The target is translation machinery-associated protein 22 from Aspergillus clavatus, whose residues carry no prefix: MGEIAQPAFFESKLKQIVYCGVCTLPPEYCEFGGTAKKCEEWLKDNHEETYQRLYSEEALSSNLSTLSVSVRERAAKDAAKKEAKAALAEARDAERKAAAKVQIKRVERNKRKHVTVITGLEVHGLENKKVAKELGKKFATGSSVTKSPAGVEEITVQGDVSEDVQEWLLEVYGKELPESNIELVEDKKKKSSS

The starting binder is an antibody Fv, with heavy (H:) and light (L:) chains each numbered sequentially: VH: QVKLVQSGAEVKKPGASVKVSCKASGYTFTKHFLAWVRQAPGQGLEWIGEIDPEDGEANYAQKFQGRATMTADTSTSTVYMELSSLRSEDTAVYYCARFMVSPEDEDVWGQGTTVTVSS VL: DIQMTQSPSSLSASVGDRVTITCQASQDIIADLNWYQQKPGKAPKLLIYYSLFLASGVPSRFSGSGSGTDYTFTISSLQPEDIATYYCQQGYSDSYTFGGGTKVEIK

Backbone model:
Amino acid sequence: MGEIAQPAFFESKLKQIVYCGVCTLPPEYCEFGGTAKKCEEWLKDNHEETYQRLYSEEALSSNLSTLSVSVRERAAKDAAKKEAKAALAEARDAERKAAAKVQIKRVERNKRKHVTVITGLEVHGLENKKVAKELGKKFATGSSVTKSPAGVEEITVQGDVSEDVQEWLLEVYGKELPESNIELVEDKKKKSSS
Amino acid sequence: QVKLVQSGAEVKKPGASVKVSCKASGYTFTKHFLAWVRQAPGQGLEWIGEIDPEDGEANYAQKFQGRATMTADTSTSTVYMELSSLRSEDTAVYYCARFMVSPEDEDVWGQGTTVTVSS
Amino acid sequence: DIQMTQSPSSLSASVGDRVTITCQASQDIIADLNWYQQKPGKAPKLLIYYSLFLASGVPSRFSGSGSGTDYTFTISSLQPEDIATYYCQQGYSDSYTFGGGTKVEIK
């Protein structure tokens, strides 16, 4: 079926024809096959001189000026599309991070003891294991990474220290975690789930 | 300055009851739980239960449910533990204790009360 | 109730030896584990709270570690005055539980 299976119309003066290992066309035609990136990489690895002739900075500049208008427009459109997609992904990540809340929850564990539970640090690039260890040292208390009933990773700190934890997080991690992304929550009733 | 002083030794027959007291001083009685722990001769420590003197509510180990009763008298700053239907295996030293809950708390124990159950 | 399995039940060591005692909880107790020392005829004395912090006045040769269900108590250099029975105790649940104890003796 292939459109260009006839390197002969290219011209008879080319006596040593190289065929691409990816698309099976002469390298000059690889861009028409939809596999141009893979073809370029194959050519670089397998036929360095032909790669330099076709893909050097000078050759690319010359080839763009001699290519059809439709091919040049498609190359520019593809590049713009990739750039726009990357920018959209970055914007969505930034919006998600700005809206994400770290919750510091005061939980009554039994009649005389409370725990402070921290969730959401991962979205802000903080490692739970490291932060739990630091909290235990800071407050001279038990602190470890635990799992919620829903299976979400969290930090459980022994004691009623939710405000102190917020203050410490702002002092040590204030650049990664602004005050607007921290929420203090209270749970007055202990409920065993399993 | 925190002090827990317990009542004296008791000798009882099987089937009787015993009531041990623990008088607290040196702190606000209603702000801390008091626990009871026993130790049979040559044996380990066994938690019996705890009481909140503020409201008089107690919590017991499963083994002692239905046999142990704890009460608190805020007017004398005294906690009582009563153990009923005594058996020879209830022979032990009975301690009251105020456990450390936060780093600024003291861990304080009474001197112990020997209860002997013999025929 | 949370079961605490303490081992060994007894040990004998020389002055200066490193002594290690272990305690295993039947469920995660989130480092709410204490270590007590008891000498004959006396009430227990708290040495370590929340798995690793020394109580006031306790010598630095005593230490603790562990998390989850597995906890360790260490005397870095055993002294004659350390002859005692040692207990772990979990404070996590509504019903506190002690380990079975470890009797430490000098050879």

All structures and binding outcomes described here are computed predictions, not measurements.

The first round mutates L:Tyr96 to Trp in CDR-L3, and the variant is predicted to bind less tightly than its parent, the best design so far. The tyrosine lies against Arg112 of the target and hydrogen-bonds to it. The variant cannot be placed reliably on the target, so it is only an inference that the larger ring, lacking a hydroxyl, suits this arginine poorly.

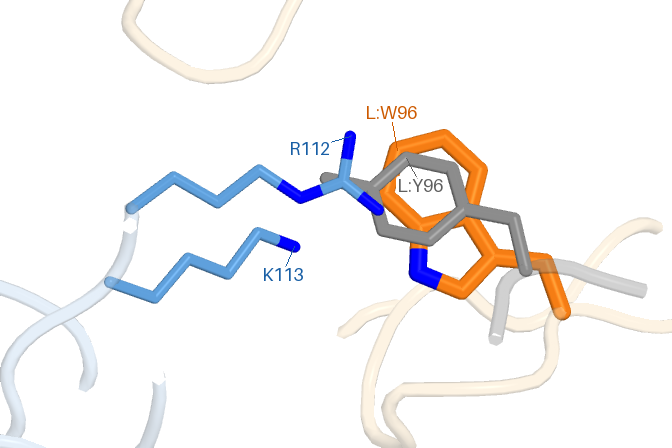
L:Tyr96 to Trp beside Arg112 and Lys113, with the old side chain in gray, the new one in orange and target residues in blue. Dashes in these pictures mark polar contacts in a single prediction; the discussion ignores those that don't recur across predictions.

With L:Asp32 to Trp, L:Tyr50 to Trp and L:Gly91 to Tyr, one in each light-chain CDR, the binder is expected to bind far less tightly. In the parent, L:Asp32 forms salt bridges with Arg109 and Lys113, L:Tyr50 covers Thr141, Gly142 and Gln158, and the L:Gly91 backbone hydrogen-bonds to Lys113. No dependable pose emerges for the variant. Lost charge and added bulk are both plausible causes.

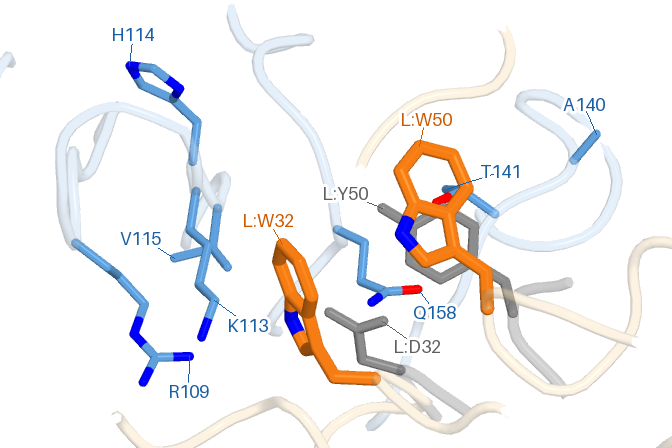
L:Tyr50 to Trp and L:Asp32 to Trp, with target residues including Arg109, Lys113, Thr141 and Gln158.

Round three tries H:Phe33 to Glu in CDR-H1, and modelled binding drops. The phenylalanine rests against Lys111 and Arg112 in a target loop. An acid might seem a natural partner for them, but the variant's placement is uncertain, and the ring's contact with their long side chains may be worth more than an added charge.

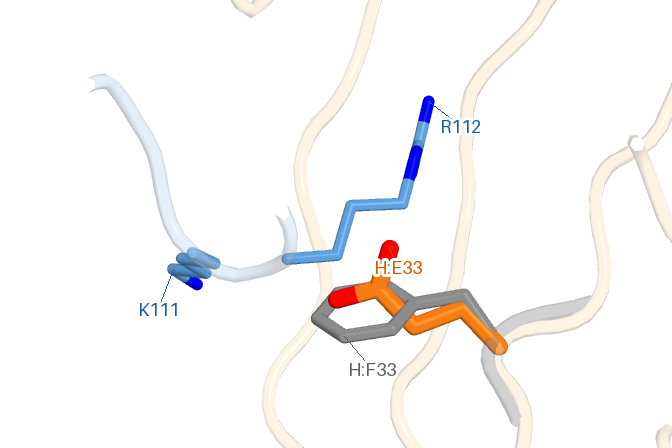
H:Phe33 to Glu near Lys111 and Arg112, with the variant superimposed on the parent's pose.

The L:Ser93 to Asp variant, altered in CDR-L3, is predicted to bind less tightly than the parent. The serine only grazes Arg109 and Asn110, and the variant has no well-defined pose, so the contacts do not explain the loss.

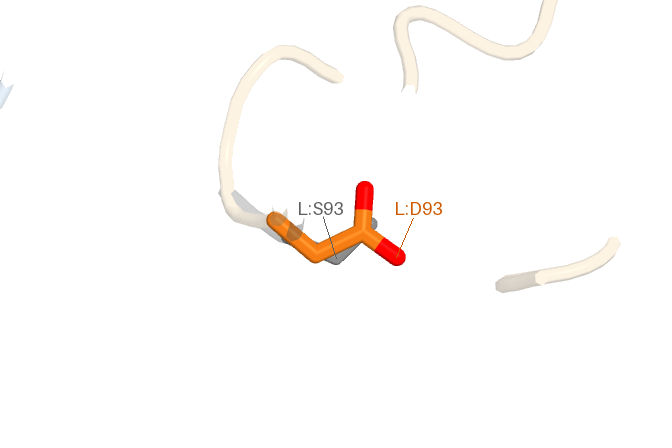
L:Ser93 to Asp, with no target residue near enough to draw.

With H:Ser102 to Glu in CDR-H3 and L:Phe53 to His in CDR-L2, the binder is computed to bind far more tightly, and this design becomes the parent. The histidine keeps the phenylalanine's packing against Ala140 and Thr141, while its polar ring adds hydrogen bonds to the backbone of the helical Gly136 and of Thr141. Elsewhere, H:Pro103 comes to rest on Ala140 and L:Ala31 on Gly142. Neither residue at H:102 makes a lasting target contact, so the histidine is the likelier contributor, although the round does not separate them.

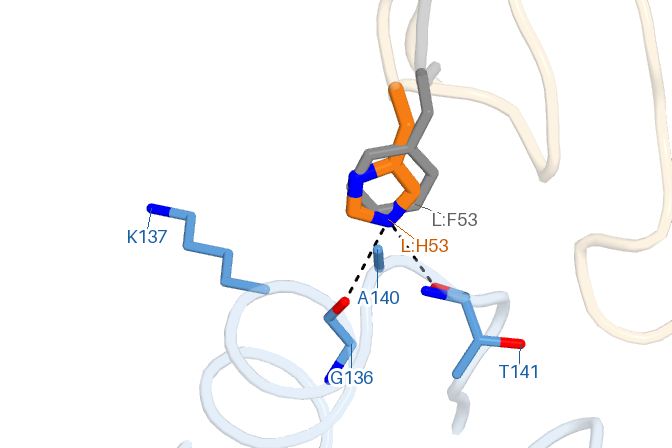
L:Phe53 to His, with Gly136, Lys137, Ala140 and Thr141.

Round six combines L:Asp32 to Pro with the framework mutation L:Tyr49 to Ile, and predicted binding falls sharply. The tyrosine only brushes Ala140, whereas the aspartate pairs with Arg109 and Lys113. Proline removes that charge and may distort CDR-L1, though there is no trustworthy model of the complex to confirm it.

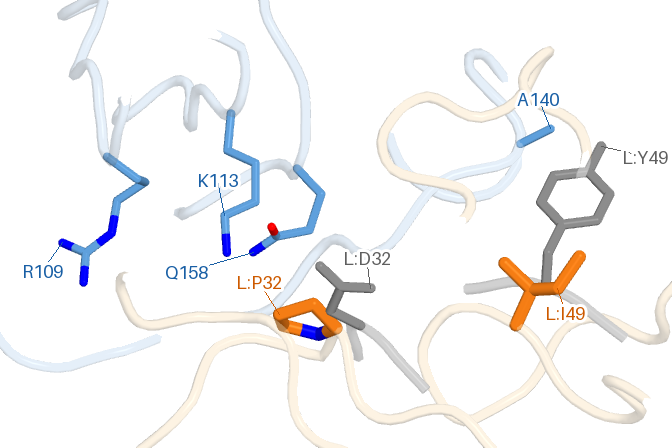
L:Asp32 to Pro and L:Tyr49 to Ile, with Arg109, Lys113, Ala140 and Gln158.

The variant carrying L:Tyr49 to Trp, L:His53 to Tyr and L:Asp94 to Asn is predicted to bind far less tightly than the parent. Locally, little seems amiss: L:Trp49 packs against Ala140, L:Tyr53 reproduces the histidine's contacts, and L:94 in CDR-L3 still only skims Asn110. However, H:Pro103 leaves Ala140 and L:Ala31 leaves Gly142. The larger rings may displace their neighbors, but the contacts account only partly for so large a loss.

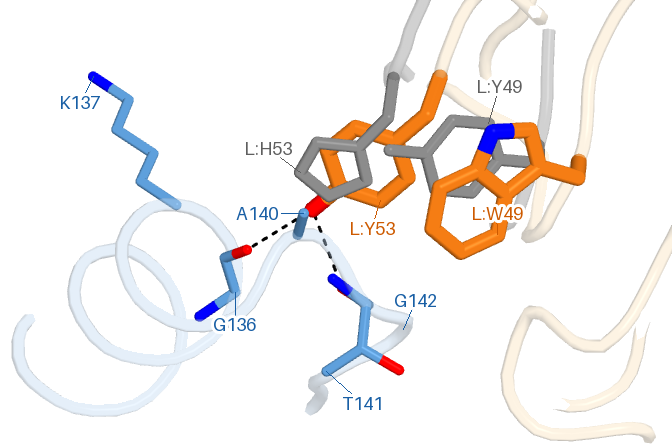
L:His53 to Tyr and L:Tyr49 to Trp, with Gly136, Lys137, Ala140, Thr141 and Gly142.

With H:Glu104 to Ser in CDR-H3, the binder is expected to bind about as tightly, and the parent is retained. Neither side chain engages the target consistently, which suggests that this charge is dispensable.

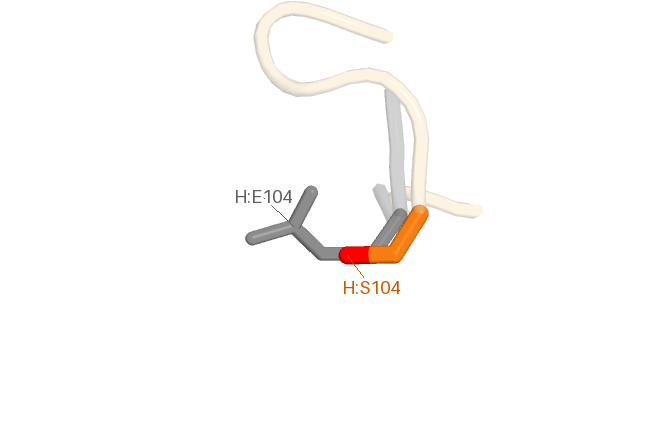
H:Glu104 to Ser, with no target residue within drawing range.

Round nine tries L:Ile30 to Leu and L:Asp32 to Glu in CDR-L1, and modelled binding drops steeply. The glutamate preserves the salt bridges to Arg109 and Lys113. The leucine touches Thr156 and Gln158, but the packing against Thr146 and the backbone hydrogen bond to Gln158 are gone. The whole pose shifts, separating H:Pro103 from Ala140 and both L:Ala31 and L:Tyr50 from Gly142. Even conservative changes in branching or length can apparently upset the fit against these target strands.

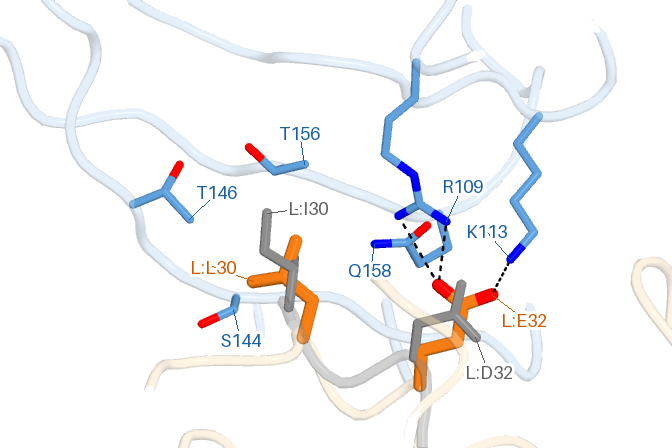
L:Ile30 to Leu and L:Asp32 to Glu, with Arg109, Lys113, Ser144, Thr146, Thr156 and Gln158.

The L:Ser51 to Ala variant is predicted to bind about as tightly as the parent and is not carried forward. This CDR-L2 position has no persistent contact with the target, with or without its hydroxyl.

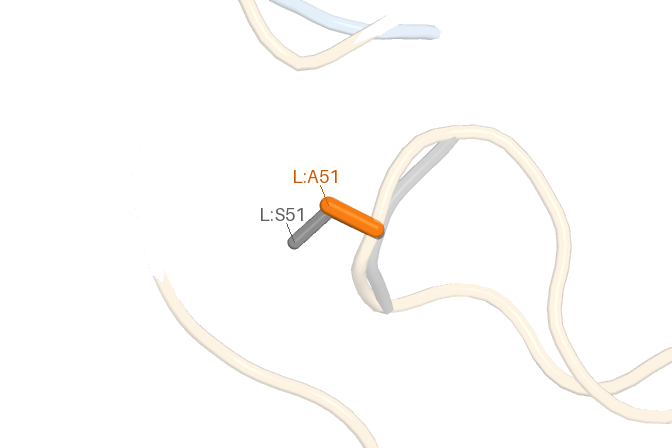
L:Ser51 to Ala, with no target residue close enough to show.

With H:Val101 to Asp, H:Pro103 to Lys and H:Glu104 to Ser in CDR-H3, the binder is computed to bind more tightly and becomes the new parent. Where the valine lay against Arg112 and Lys113, the aspartate forms a salt bridge with Arg112. H:Glu102 now reaches the target, lying along Lys113 and hydrogen-bonding to the side chain and backbone of His114. In exchange, H:Lys103 gives up the proline's contact with Ala140, and L:Asp32 loses its bridge to Arg109. H:Ser104 remains unengaged and was neutral alone, so the gain probably stems from one or both of the other mutations bringing the loop's acids onto this basic patch.

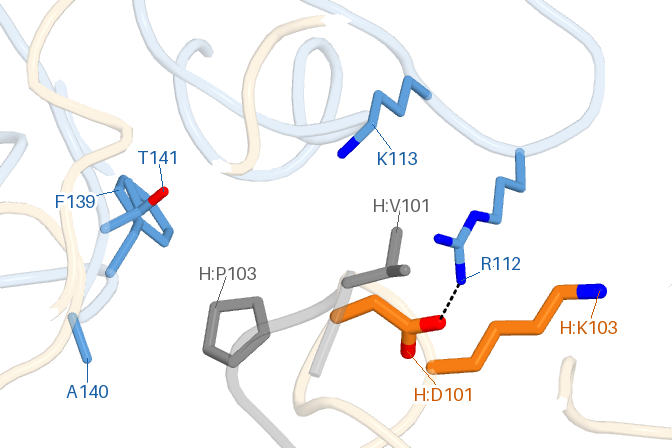
H:Val101 to Asp and H:Pro103 to Lys, with Arg112, Lys113, Phe139, Ala140 and Thr141.

Round twelve pairs H:Asp52 to Trp in CDR-H2 with L:Gly91 to Glu in CDR-L3, and predicted binding falls by a wide margin. The glutamate keeps the backbone hydrogen bond to Lys113 and adds a salt bridge to it. The tryptophan, however, replaces the parent's salt bridge to Lys111 with simple packing, while H:Asp101 parts from Arg112 and L:Tyr96 from Lys113. The new ion pair seems not to repay the disruption of established ones.

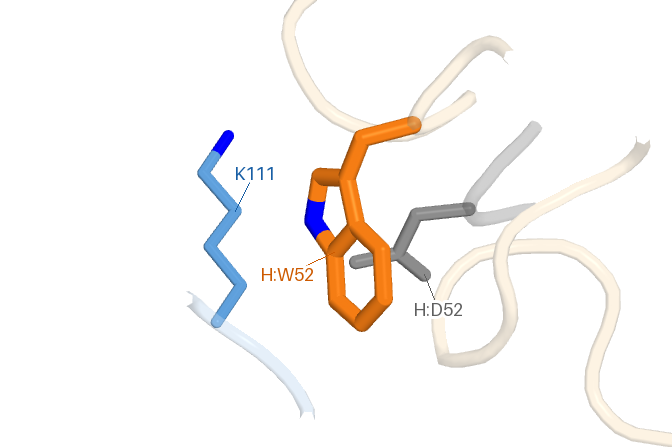
H:Asp52 to Trp beside Lys111.

The L:Ala31 to Met variant is predicted to bind more tightly than the parent and replaces it. From CDR-L1, the alanine reaches only Gly142, whereas the methionine extends along the adjoining strand to Ser143 and Ser144. The gain belongs to this single mutation, and probably arises because a long, flexible side chain can cover a surface of small residues.

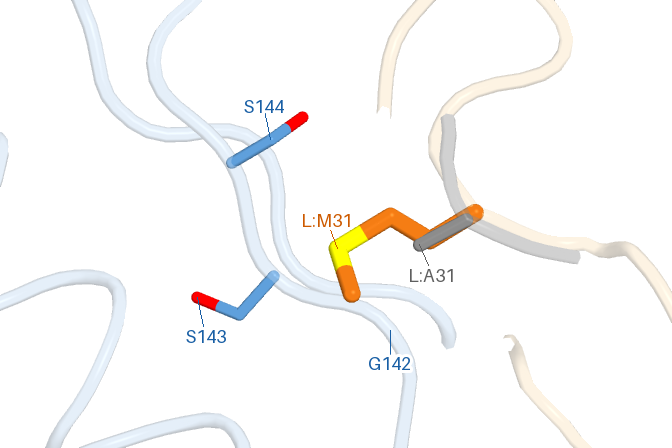
L:Ala31 to Met, with Gly142, Ser143 and Ser144.

With L:Ile30 to Tyr, the binder is expected to bind about as tightly, and the parent stands. The tyrosine retains both the packing against Thr146 and Thr156 and the backbone hydrogen bond to Gln158, so the site appears to have room for a ring. A new hydrogen bond from L:Tyr96 to Lys113 brings no evident benefit.

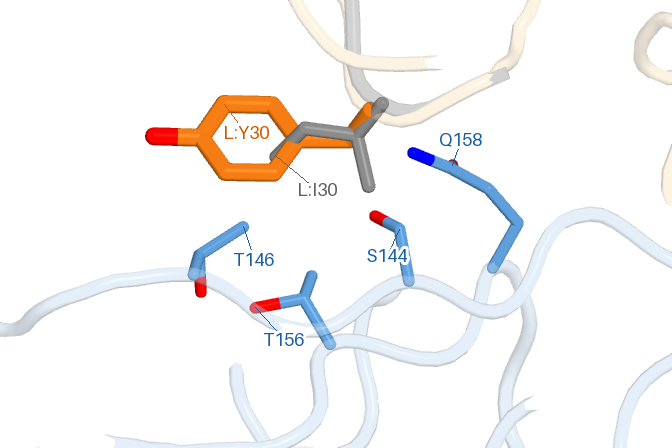
L:Ile30 to Tyr, with Ser144, Thr146, Thr156 and Gln158.

Round fifteen tries L:Gln27 to Leu and L:His53 to Leu, and modelled binding drops markedly. Position L:27 in CDR-L1 makes no stable contact in either form. L:Leu53 still sits against Ala140 and Thr141, but its side chain cannot hydrogen-bond to the backbone of Gly136 and Thr141. That loss is the likelier cause, although an indirect effect of L:Leu27 is not excluded.

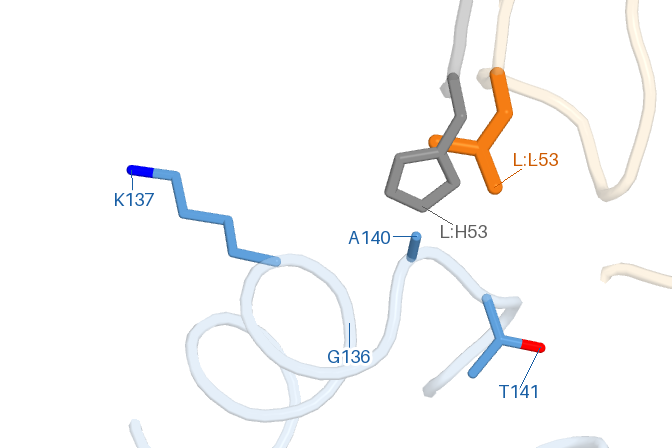
L:His53 to Leu, with Gly136, Lys137, Ala140 and Thr141.

The variant with H:Asp52 to Asn, L:Ile30 to Leu and L:Tyr50 to His is predicted to bind far less tightly than the parent. The neutral asparagine lets go of Lys111, and the salt bridges from H:Asp55 to Lys111 and from H:Asp101 to Arg112 also disappear. Leucine again misses Thr146, and the smaller histidine keeps Thr141 but not Gly142 or Gln158. Contacts gained by L:Asp32 with Arg109, L:Asp94 with Asn110 and L:Tyr96 with Lys113 do not compensate, and no one mutation can be singled out.

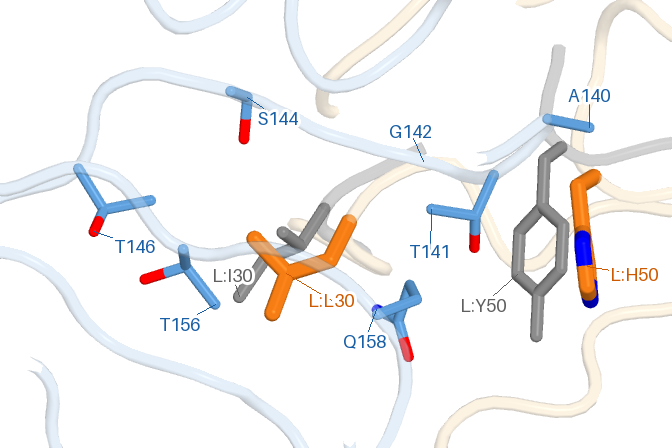
L:Ile30 to Leu and L:Tyr50 to His, with target residues including Thr141, Gly142, Thr146, Thr156 and Gln158.

The best design overall is that of round thirteen, which has a confidently modelled interface and is predicted to bind far more tightly than the starting Fv. It carries H:Val101 to Asp, H:Ser102 to Glu, H:Pro103 to Lys, H:Glu104 to Ser, L:Ala31 to Met and L:Phe53 to His.

Its sequence is: VH: QVKLVQSGAEVKKPGASVKVSCKASGYTFTKHFLAWVRQAPGQGLEWIGEIDPEDGEANYAQKFQGRATMTADTSTSTVYMELSSLRSEDTAVYYCARFMDEKSDEDVWGQGTTVTVSS VL: DIQMTQSPSSLSASVGDRVTITCQASQDIIMDLNWYQQKPGKAPKLLIYYSLHLASGVPSRFSGSGSGTDYTFTISSLQPEDIATYYCQQGYSDSYTFGGGTKVEIK

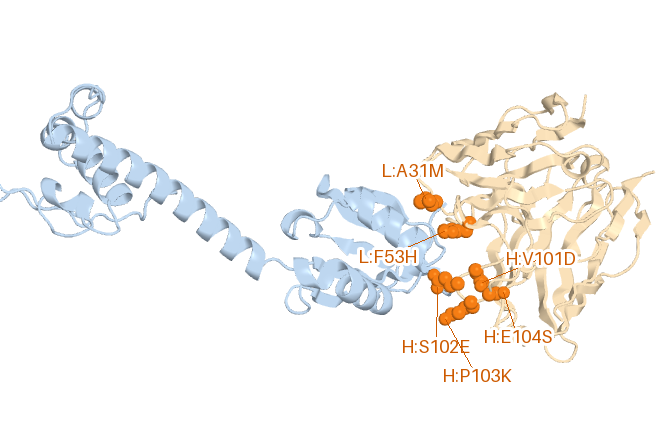
The whole final complex, with the target in pale blue, the binder in pale orange and side chains that differ from the start as orange spheres.

The predictions favor a binder that meets the basic stretch from Arg109 to His114 with well-placed acids: H:Asp52, H:Asp55 and H:Glu57 at Lys111, H:Glu50 and H:Asp101 at Arg112, L:Asp32 at Lys113, and H:Glu102 at His114. Aromatic residues complete this site, with H:Phe33 against Arg112, L:Tyr92 against Arg109 and L:Tyr96 engaging Arg112 and Lys113, supported by hydrogen bonds from L:Asp94 and the L:Gly91 backbone. On the neighboring surface of mostly small residues, they favor histidine at L:53, where it both packs and bonds to the target backbone, tyrosine at L:50, and a long, flexible methionine at L:31. At L:30, either isoleucine or tyrosine spans Thr146 and Thr156.

They disfavor adding acid indiscriminately, as at H:33 or L:93, and enlarging L:Tyr96 to Trp. Less certainly, since these mutations appear only in combinations, they argue against replacing L:Asp32, H:Asp52, L:Tyr50 or L:His53, putting leucine at L:30, or adding bulk at L:Gly91. Mutations at the uninvolved positions H:104 and L:51 are predicted to offer little on their own.